Antibody variants against a Planctomycetota zinc-finger protein

The target is the transcription factor zinc-finger domain-containing protein from Planctomycetota bacterium: MAKPFLIYVKQCPVCGDGLCRVRVCHDLQRGRLTGCILCDECETVWTDPTLKQKFLRGKVEGTPCCPDCGQSLWEPNSHWADIPEVCLLGWYDSVQIVRKENRDQIV

The starting Fv, with heavy chain (HC) and light chain (LC) each numbered sequentially: VH: QVQLQQSGAELVRAGSSVKMSCKASGYTFTDHPMNWVKQRPGQGLEWIGYIYPGTGDTSYNEKFKGKTTLTVDRSSSTAYMQLRSLTSEDAAVYFCARDNKRSTFFSSRRLSSWGQGTTLTVSS VL: DIQMTQTTSSLSASLGDRVTISCRASQDIDFSLNWYQQKPDGTVKLLIYYIAILKSGVPSRFSGSGSGTDYSLTISNLEHEDIATYFCQQYHNSVYTFGGGTKLEIK

Here is the predicted structure of the unmutated complex.
Amino acid sequence: MAKPFLIYVKQCPVCGDGLCRVRVCHDLQRGRLTGCILCDECETVWTDPTLKQKFLRGKVEGTPCCPDCGQSLWEPNSHWADIPEVCLLGWYDSVQIVRKENRDQIV
Amino acid sequence: QVQLQQSGAELVRAGSSVKMSCKASGYTFTDHPMNWVKQRPGQGLEWIGYIYPGTGDTSYNEKFKGKTTLTVDRSSSTAYMQLRSLTSEDAAVYFCARDNKRSTFFSSRRLSSWGQGTTLTVSS
Amino acid sequence: DIQMTQTTSSLSASLGDRVTISCRASQDIDFSLNWYQQKPDGTVKLLIYYIAILKSGVPSRFSGSGSGTDYSLTISNLEHEDIATYFCQQYHNSVYTFGGGTKLEIK
Repeated sequence: MAKPFLIYVKQCPVCGDGLCRVRVCHDLQRGRLTGCILCDECETVWTDPTLKQKFLRGKVEGTPCCPDCGQSLWEPNSHWADIPEVCLLGWYDSVQIVRKENRDQIV
Repeated sequence: QVQLQQSGAELVRAGSSVKMSCKASGYTFTDHPMNWVKQRPGQGLEWIGYIYPGTGDTSYNEKFKGKTTLTVDRSSSTAYMQLRSLTSEDAAVYFCARDNKRSTFFSSRRLSSWGQGTTLTVSS
Repeated sequence: DIQMTQTTSSLSASLGDRVTISCRASQDIDFSLNWYQQKPDGTVKLLIYYIAILKSGVPSRFSGSGSGTDYSLTISNLEHEDIATYFCQQYHNSVYTFGGGTKLEIK
């Protein structure tokens, strides 16, 4: 089933081509979800949706890492946030949400 | 500024081979897959395949396996496409097109920058 | 594998018109639907990615929408520079698939 929403902050100010999207990771040591903003093109990472505090990527093979828990931002350790997770992170008012229109449901 | 400069028009005899080039500038060549796209006169766009210059990894449309070889020269930031055993069906414009960065499987793939095209004419 | 169909091959409209170009996928697709413009001189540019996100520098009179199998590109306030052929494209399992194109002409 296709995901019904695309969730992003804005087009990436670093590369101009990617979208800065909310990335969630599981902090198993603290037993909680945490998040950051990740460009889906150049993989620049920010700590929050203001896009002011850049996090330098770790040196392990150029893999982007979570600035809070240090784990990889690749699956399965991390995923793109859904709407409840954006709300849990306190970032709902900081994102744009594009809903896929479903013509079959308009009736 | 991202630029893809393709080699000039080719007139080549049926049964021969041709190799055309795509010189990239304005970005890190090894970070972005290079795609090739065919367009026959008055027709649509048809994806041929890509090569990832960072590793040399290739992926081909099944229709073009055996017809096409993609290579790169990292030192000159140039991608190449060779077509073999030319027929009239190969007469077309061929584009190179840069993919978005190949750093993750997270992003939708899109052809963000295109070369000007190379016209191939095949003679009998 | 997914096939992309643009049933309208040619379309005529007047300057200032609102024009909609359609694209149908053979099955449901995610947000990986893009639109390209090919000018009469043969040059090709990316216009829209992720169904609805305008590439930098693309005029706001262009918009994209759709979900499931049905997608569209809309041009409002049609201008002479919009004479072109428009292609939809999707990416799935390392395969790029283009629609057949819709040629837009101005009366």

Every structure and binding outcome here comes from computation, and none is measured.

By the model's reckoning, HC R98T + HC K101Y + LC F31I is a weaker binder than the starting design. Originally HC R98 forms a salt bridge with target D17, HC K101 makes a backbone hydrogen bond to target E41, and LC F31 lies against target P4, F5, L6 and K100. The variant has no reliable placement, so losing the charge pair or the ring is only a possible cause.

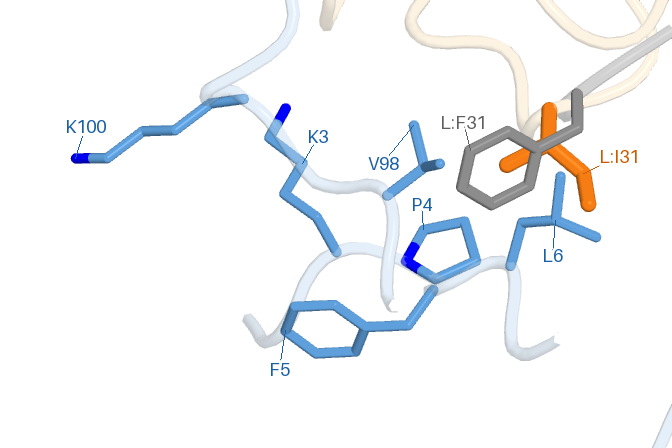
LC F31I, old side chain gray and new orange, with target residues including P4, F5, L6 and K100 in blue. Throughout, dashed lines are the polar contacts of just the one model drawn; some don't hold up in repeat predictions, and the text doesn't count them.

With HC F106W + HC R110S + LC Y50A, predicted binding goes down. Beforehand, HC F106 rests on target W80, HC R110 pairs with target E41, and LC Y50 covers target L6 and L19 while hydrogen-bonding to R21 and D40. The new contacts are uncertain, but serine cannot supply the charge, nor alanine the ring and hydroxyl.

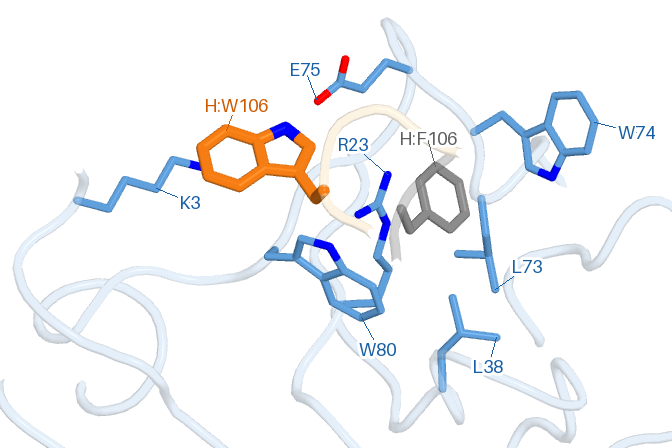
HC F106W, laid onto the earlier pose, near target R23, W74 and W80.

Introducing HC S107A + LC I29M + LC F31Q loosens modelled binding. In the running best, HC S107 grazes target D40 and LC I29 bonds to target K100 through its backbone. No dependable complex emerges, though polar glutamine may be a poor substitute for LC F31 on the greasy patch at target P4, F5 and L6.

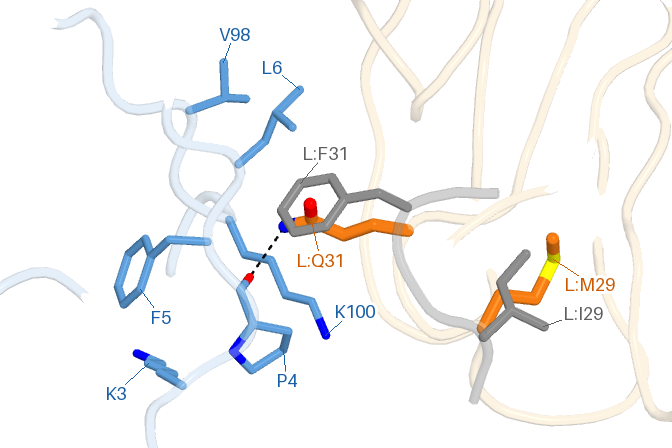
LC F31Q + LC I29M near target P4, F5, L6 and K100.

The model rates HC F106I + HC R110E + LC Y50M a weaker binder than the running best, and cannot place it with confidence. Two contacting rings disappear, and the charge at HC 110 reverses beside target D17 and E41. Repulsion is plausible, but is not separated from the other changes.

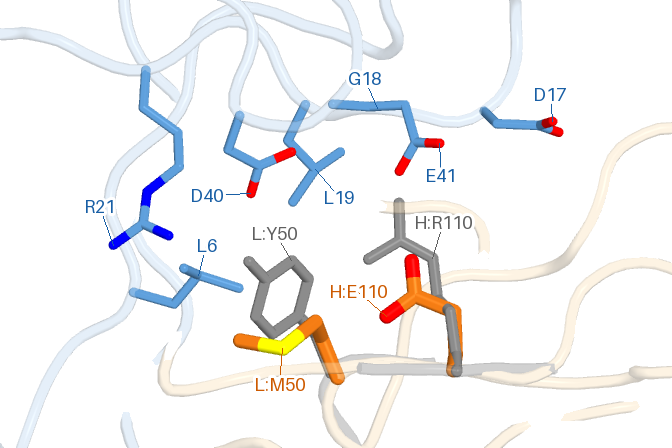
LC Y50M + HC R110E, laid onto the earlier pose, near target D17, R21, D40 and E41.

With LC I53V, predicted binding goes up sharply. Isoleucine in this CDR-L2 position touches target L6, Y8 and L19, while valine keeps only Y8 and L19. Elsewhere, HC F105 gains target P64 and LC F31 gains target V98, suggesting that the shorter side chain lets the interface settle more closely. This variant becomes the running best.

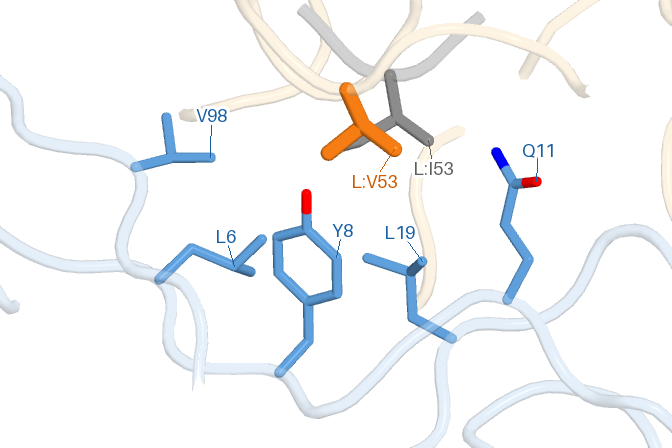
LC I53V near target L6, Y8 and L19.

Engineered into the running best, LC D30G is predicted to loosen binding. The CDR-L1 aspartate only brushes target K100, whereas glycine makes a backbone hydrogen bond to it. However, HC T104 loses a hydrogen bond to target E43, and HC F105 leaves target L38 and E43. These losses may outweigh the local gain in this background.

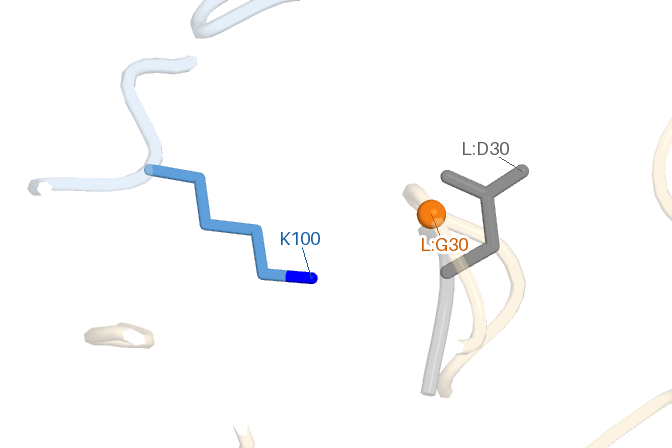
LC D30G beside target K100.

By the model's reckoning, HC F105W + LC F31L + LC Y50S is a far weaker binder than the running best. HC F105 starts out nestled among target R23, L38, E43, P64, L73, W74 and W80. With no trustworthy new structure, crowding by tryptophan and loss of the two LC rings both remain possible explanations.

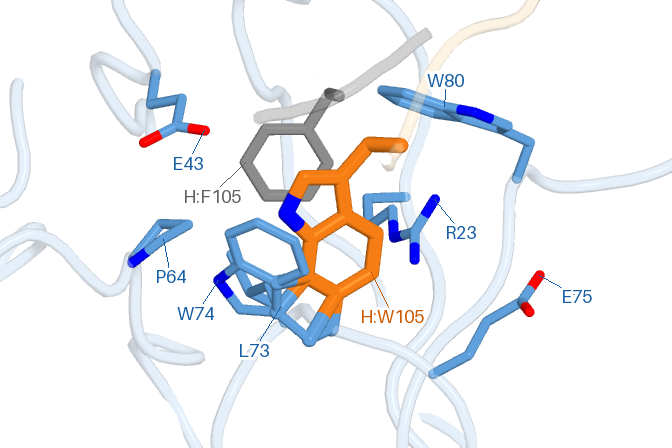
HC F105W near target R23, E43, W74 and W80.

With HC F105E, computed binding drops steeply. Glutamate trades the ring's broad packing for a salt bridge to target R23 and a backbone hydrogen bond to target W80, but sits against the likewise negative target E75. HC S103 and T104 also lose hydrogen bonds. An added acid seems ill suited to this largely acidic surface.

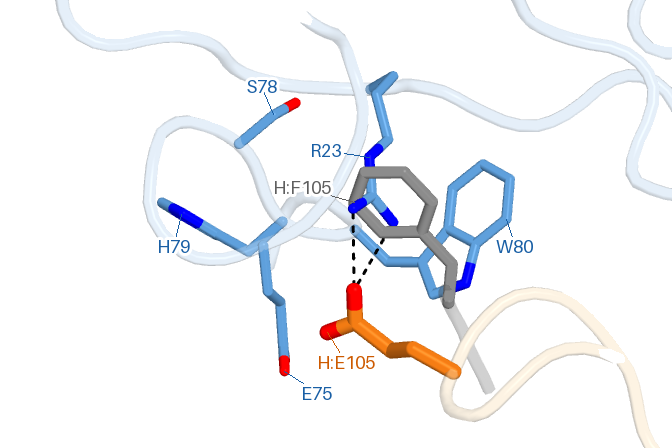
HC F105E, with the old binder laid onto the new pose, near target R23, E75 and W80.

Introducing HC T104S loosens predicted binding. This CDR-H3 threonine hydrogen-bonds to target E43 through both backbone and side chain, while serine hardly reaches target E43 or W74. Since the hydroxyl survives, threonine's methyl branch may be what holds it in position.

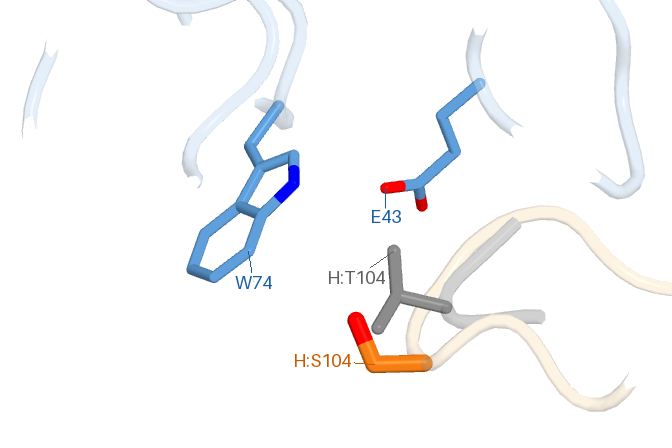
HC T104S near target E43 and W74.

The model makes HC S112L + LC I51Q + LC A52L a much weaker binder than the running best. HC L112 packs against target D17, which serine only skims, and LC L52 keeps alanine's contact with target V98. LC Q51 loses isoleucine's packing on target K100, and HC S103 loses contacts with target D40, E41 and E43. These losses may matter, but no single change can be blamed.

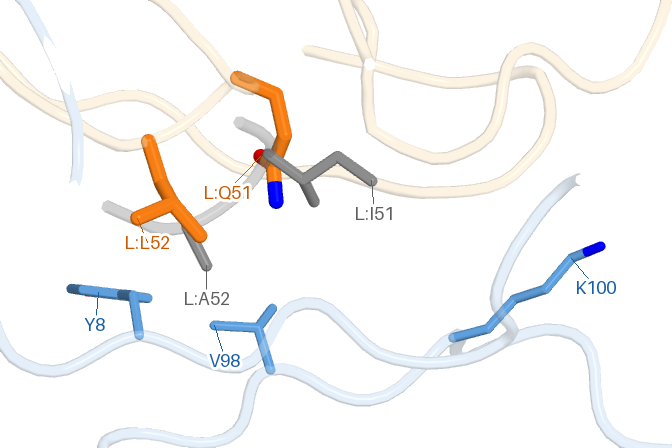
LC A52L + LC I51Q near target Y8, V98 and K100.

With HC N100G + HC S108N + HC S112Q, predicted binding goes up. Within CDR-H3, glycine gives up asparagine's hydrogen bond to target E41, and HC N108 just reaches that residue. HC Q112 packs against target D17 and hydrogen-bonds to its backbone, so a longer polar side chain may help, although its effect is not isolated. All three changes carry forward.

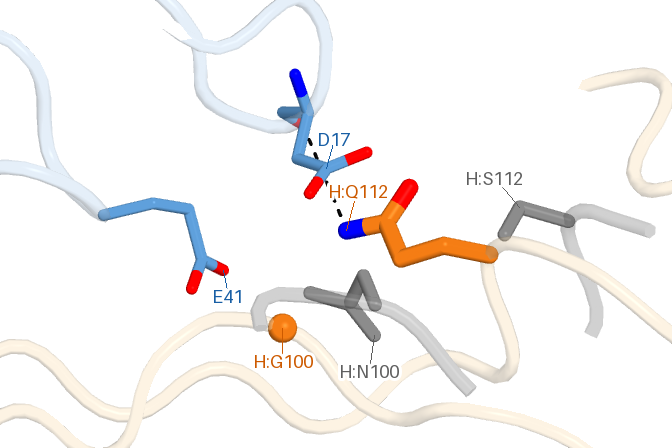
HC S112Q + HC N100G near target D17 and E41.

Engineered into the running best, HC R102K roughly preserves modelled binding. Neither residue holds a lasting target contact in this pose, and both are positive. HC R109 gains a salt bridge to target E41 while HC K101 and LC Y50 lose hydrogen bonds, perhaps an even trade. The arginine stays.

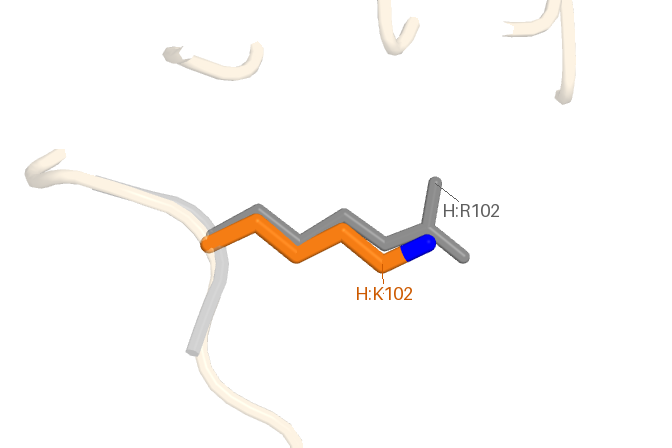
HC R102K, with no target residue close enough to draw.

By the model's reckoning, HC F106I + LC D30E + LC F31H binds far more weakly than the running best. HC F106 lies among target R23, L38, D40, E43, W74 and W80, whereas isoleucine meets only E41. LC E30 loses the backbone bond to target K100, and LC H31 retains only target F5 from phenylalanine's patch. The pose shifts, plausibly because both chains lose packing together.

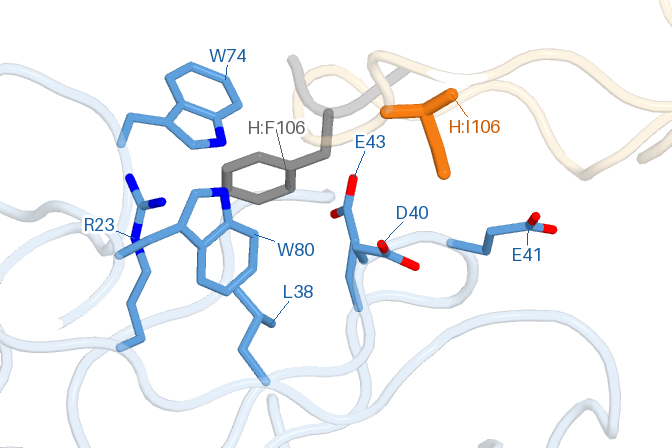
HC F106I near target R23, L38, E41 and W80.

With HC K101V + HC F105S + LC D30G, computed binding rises. HC V101 gives up lysine's contacts with target E41 and C42 for a light touch on D40 and E41. HC S105 keeps target E75 but releases W74, and LC G30 keeps the backbone bond to target K100. The pose shifts: HC R98 loses target D17, while the previously idle HC R102 forms a salt bridge with target E43 and bonds to the backbone of target G62. This rearrangement may explain the gain. All three changes carry forward, including the glycine that was unfavorable alone.

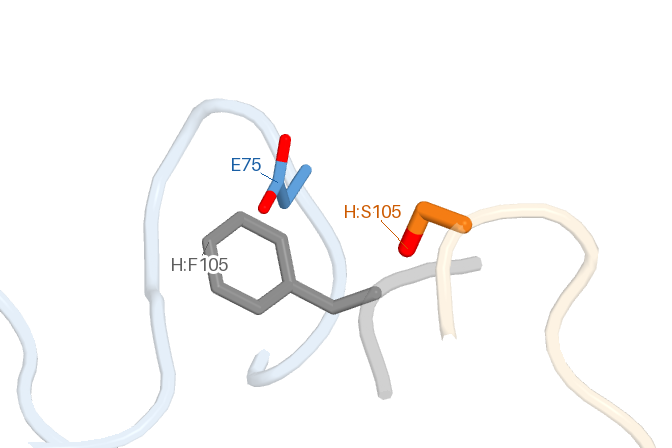
HC F105S, with the old binder laid onto the new pose, beside target E75.

Introducing the reversion HC V101K greatly loosens predicted binding. Lysine regains its backbone bond to target E41 and its packing on C42, but the pose shifts and HC R102 loses target E43 and G62. This isolates valine as important in this background, probably because it permits the arrangement that engages HC R102.

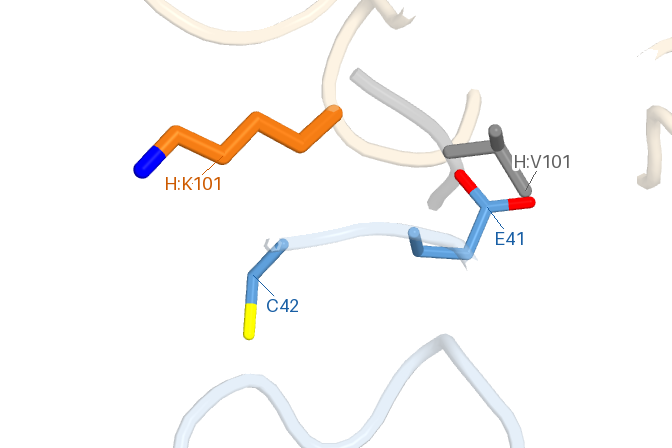
HC V101K, with the old binder laid onto the new pose, near target E41 and C42.

The model rates LC F31L + LC Y50F + LC L54F a far weaker binder than the running best. LC L31 loses the ring's contacts with target V98 and K100. LC F50 keeps most of tyrosine's packing but, lacking the hydroxyl, loses the hydrogen bonds to target R21 and D40. LC F54 retains the backbone bond to target Q11, so the first two changes are the likelier causes.

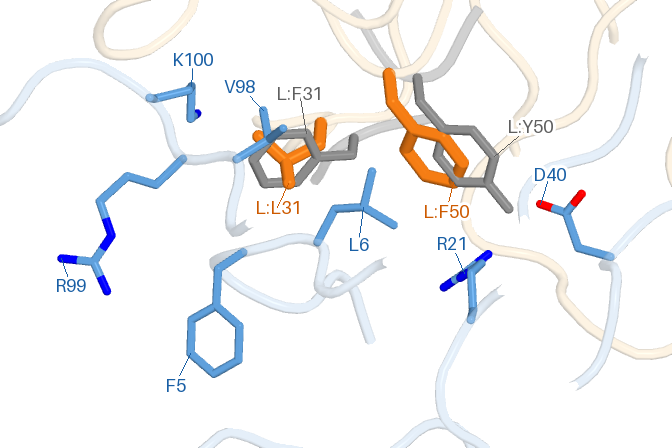
LC F31L + LC Y50F near target L6, R21, D40, V98 and K100.

The best design overall, predicted to bind far more strongly than the start, carries HC N100G + HC K101V + HC F105S + HC S108N + HC S112Q + LC D30G + LC I53V: VH: QVQLQQSGAELVRAGSSVKMSCKASGYTFTDHPMNWVKQRPGQGLEWIGYIYPGTGDTSYNEKFKGKTTLTVDRSSSTAYMQLRSLTSEDAAVYFCARDGVRSTSFSNRRLQSWGQGTTLTVSS VL: DIQMTQTTSSLSASLGDRVTISCRASQDIGFSLNWYQQKPDGTVKLLIYYIAVLKSGVPSRFSGSGSGTDYSLTISNLEHEDIATYFCQQYHNSVYTFGGGTKLEIK

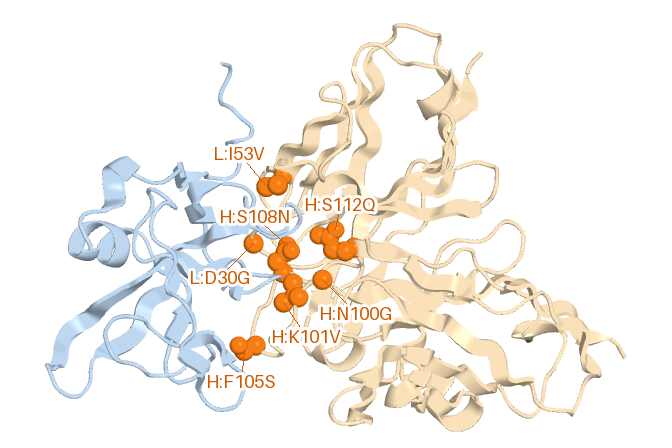
The final complex, target pale blue and binder pale orange, with side chains that differ from the start as orange spheres.

The predictions favor a CDR-H3 that meets the target's acids with positive and polar side chains: HC R102 at target E43, HC R110 at target D40 and E41, and HC Q112 at target D17 and E41. They also favor keeping three rings: HC F106 against target R23 and W80, LC F31 against target F5, L6, V98 and K100, and LC Y50 with its hydroxyl at target R21 and D40. Support for these residues comes from modelled contacts and combined changes.

Single changes favor valine over isoleucine at LC 53, valine over lysine at HC 101, and threonine over serine at HC 104. HC 105 can do without its ring in the rearranged pose. The things to avoid appear to be an acid at HC 105, probably also at HC 110, and the loss of the LC rings.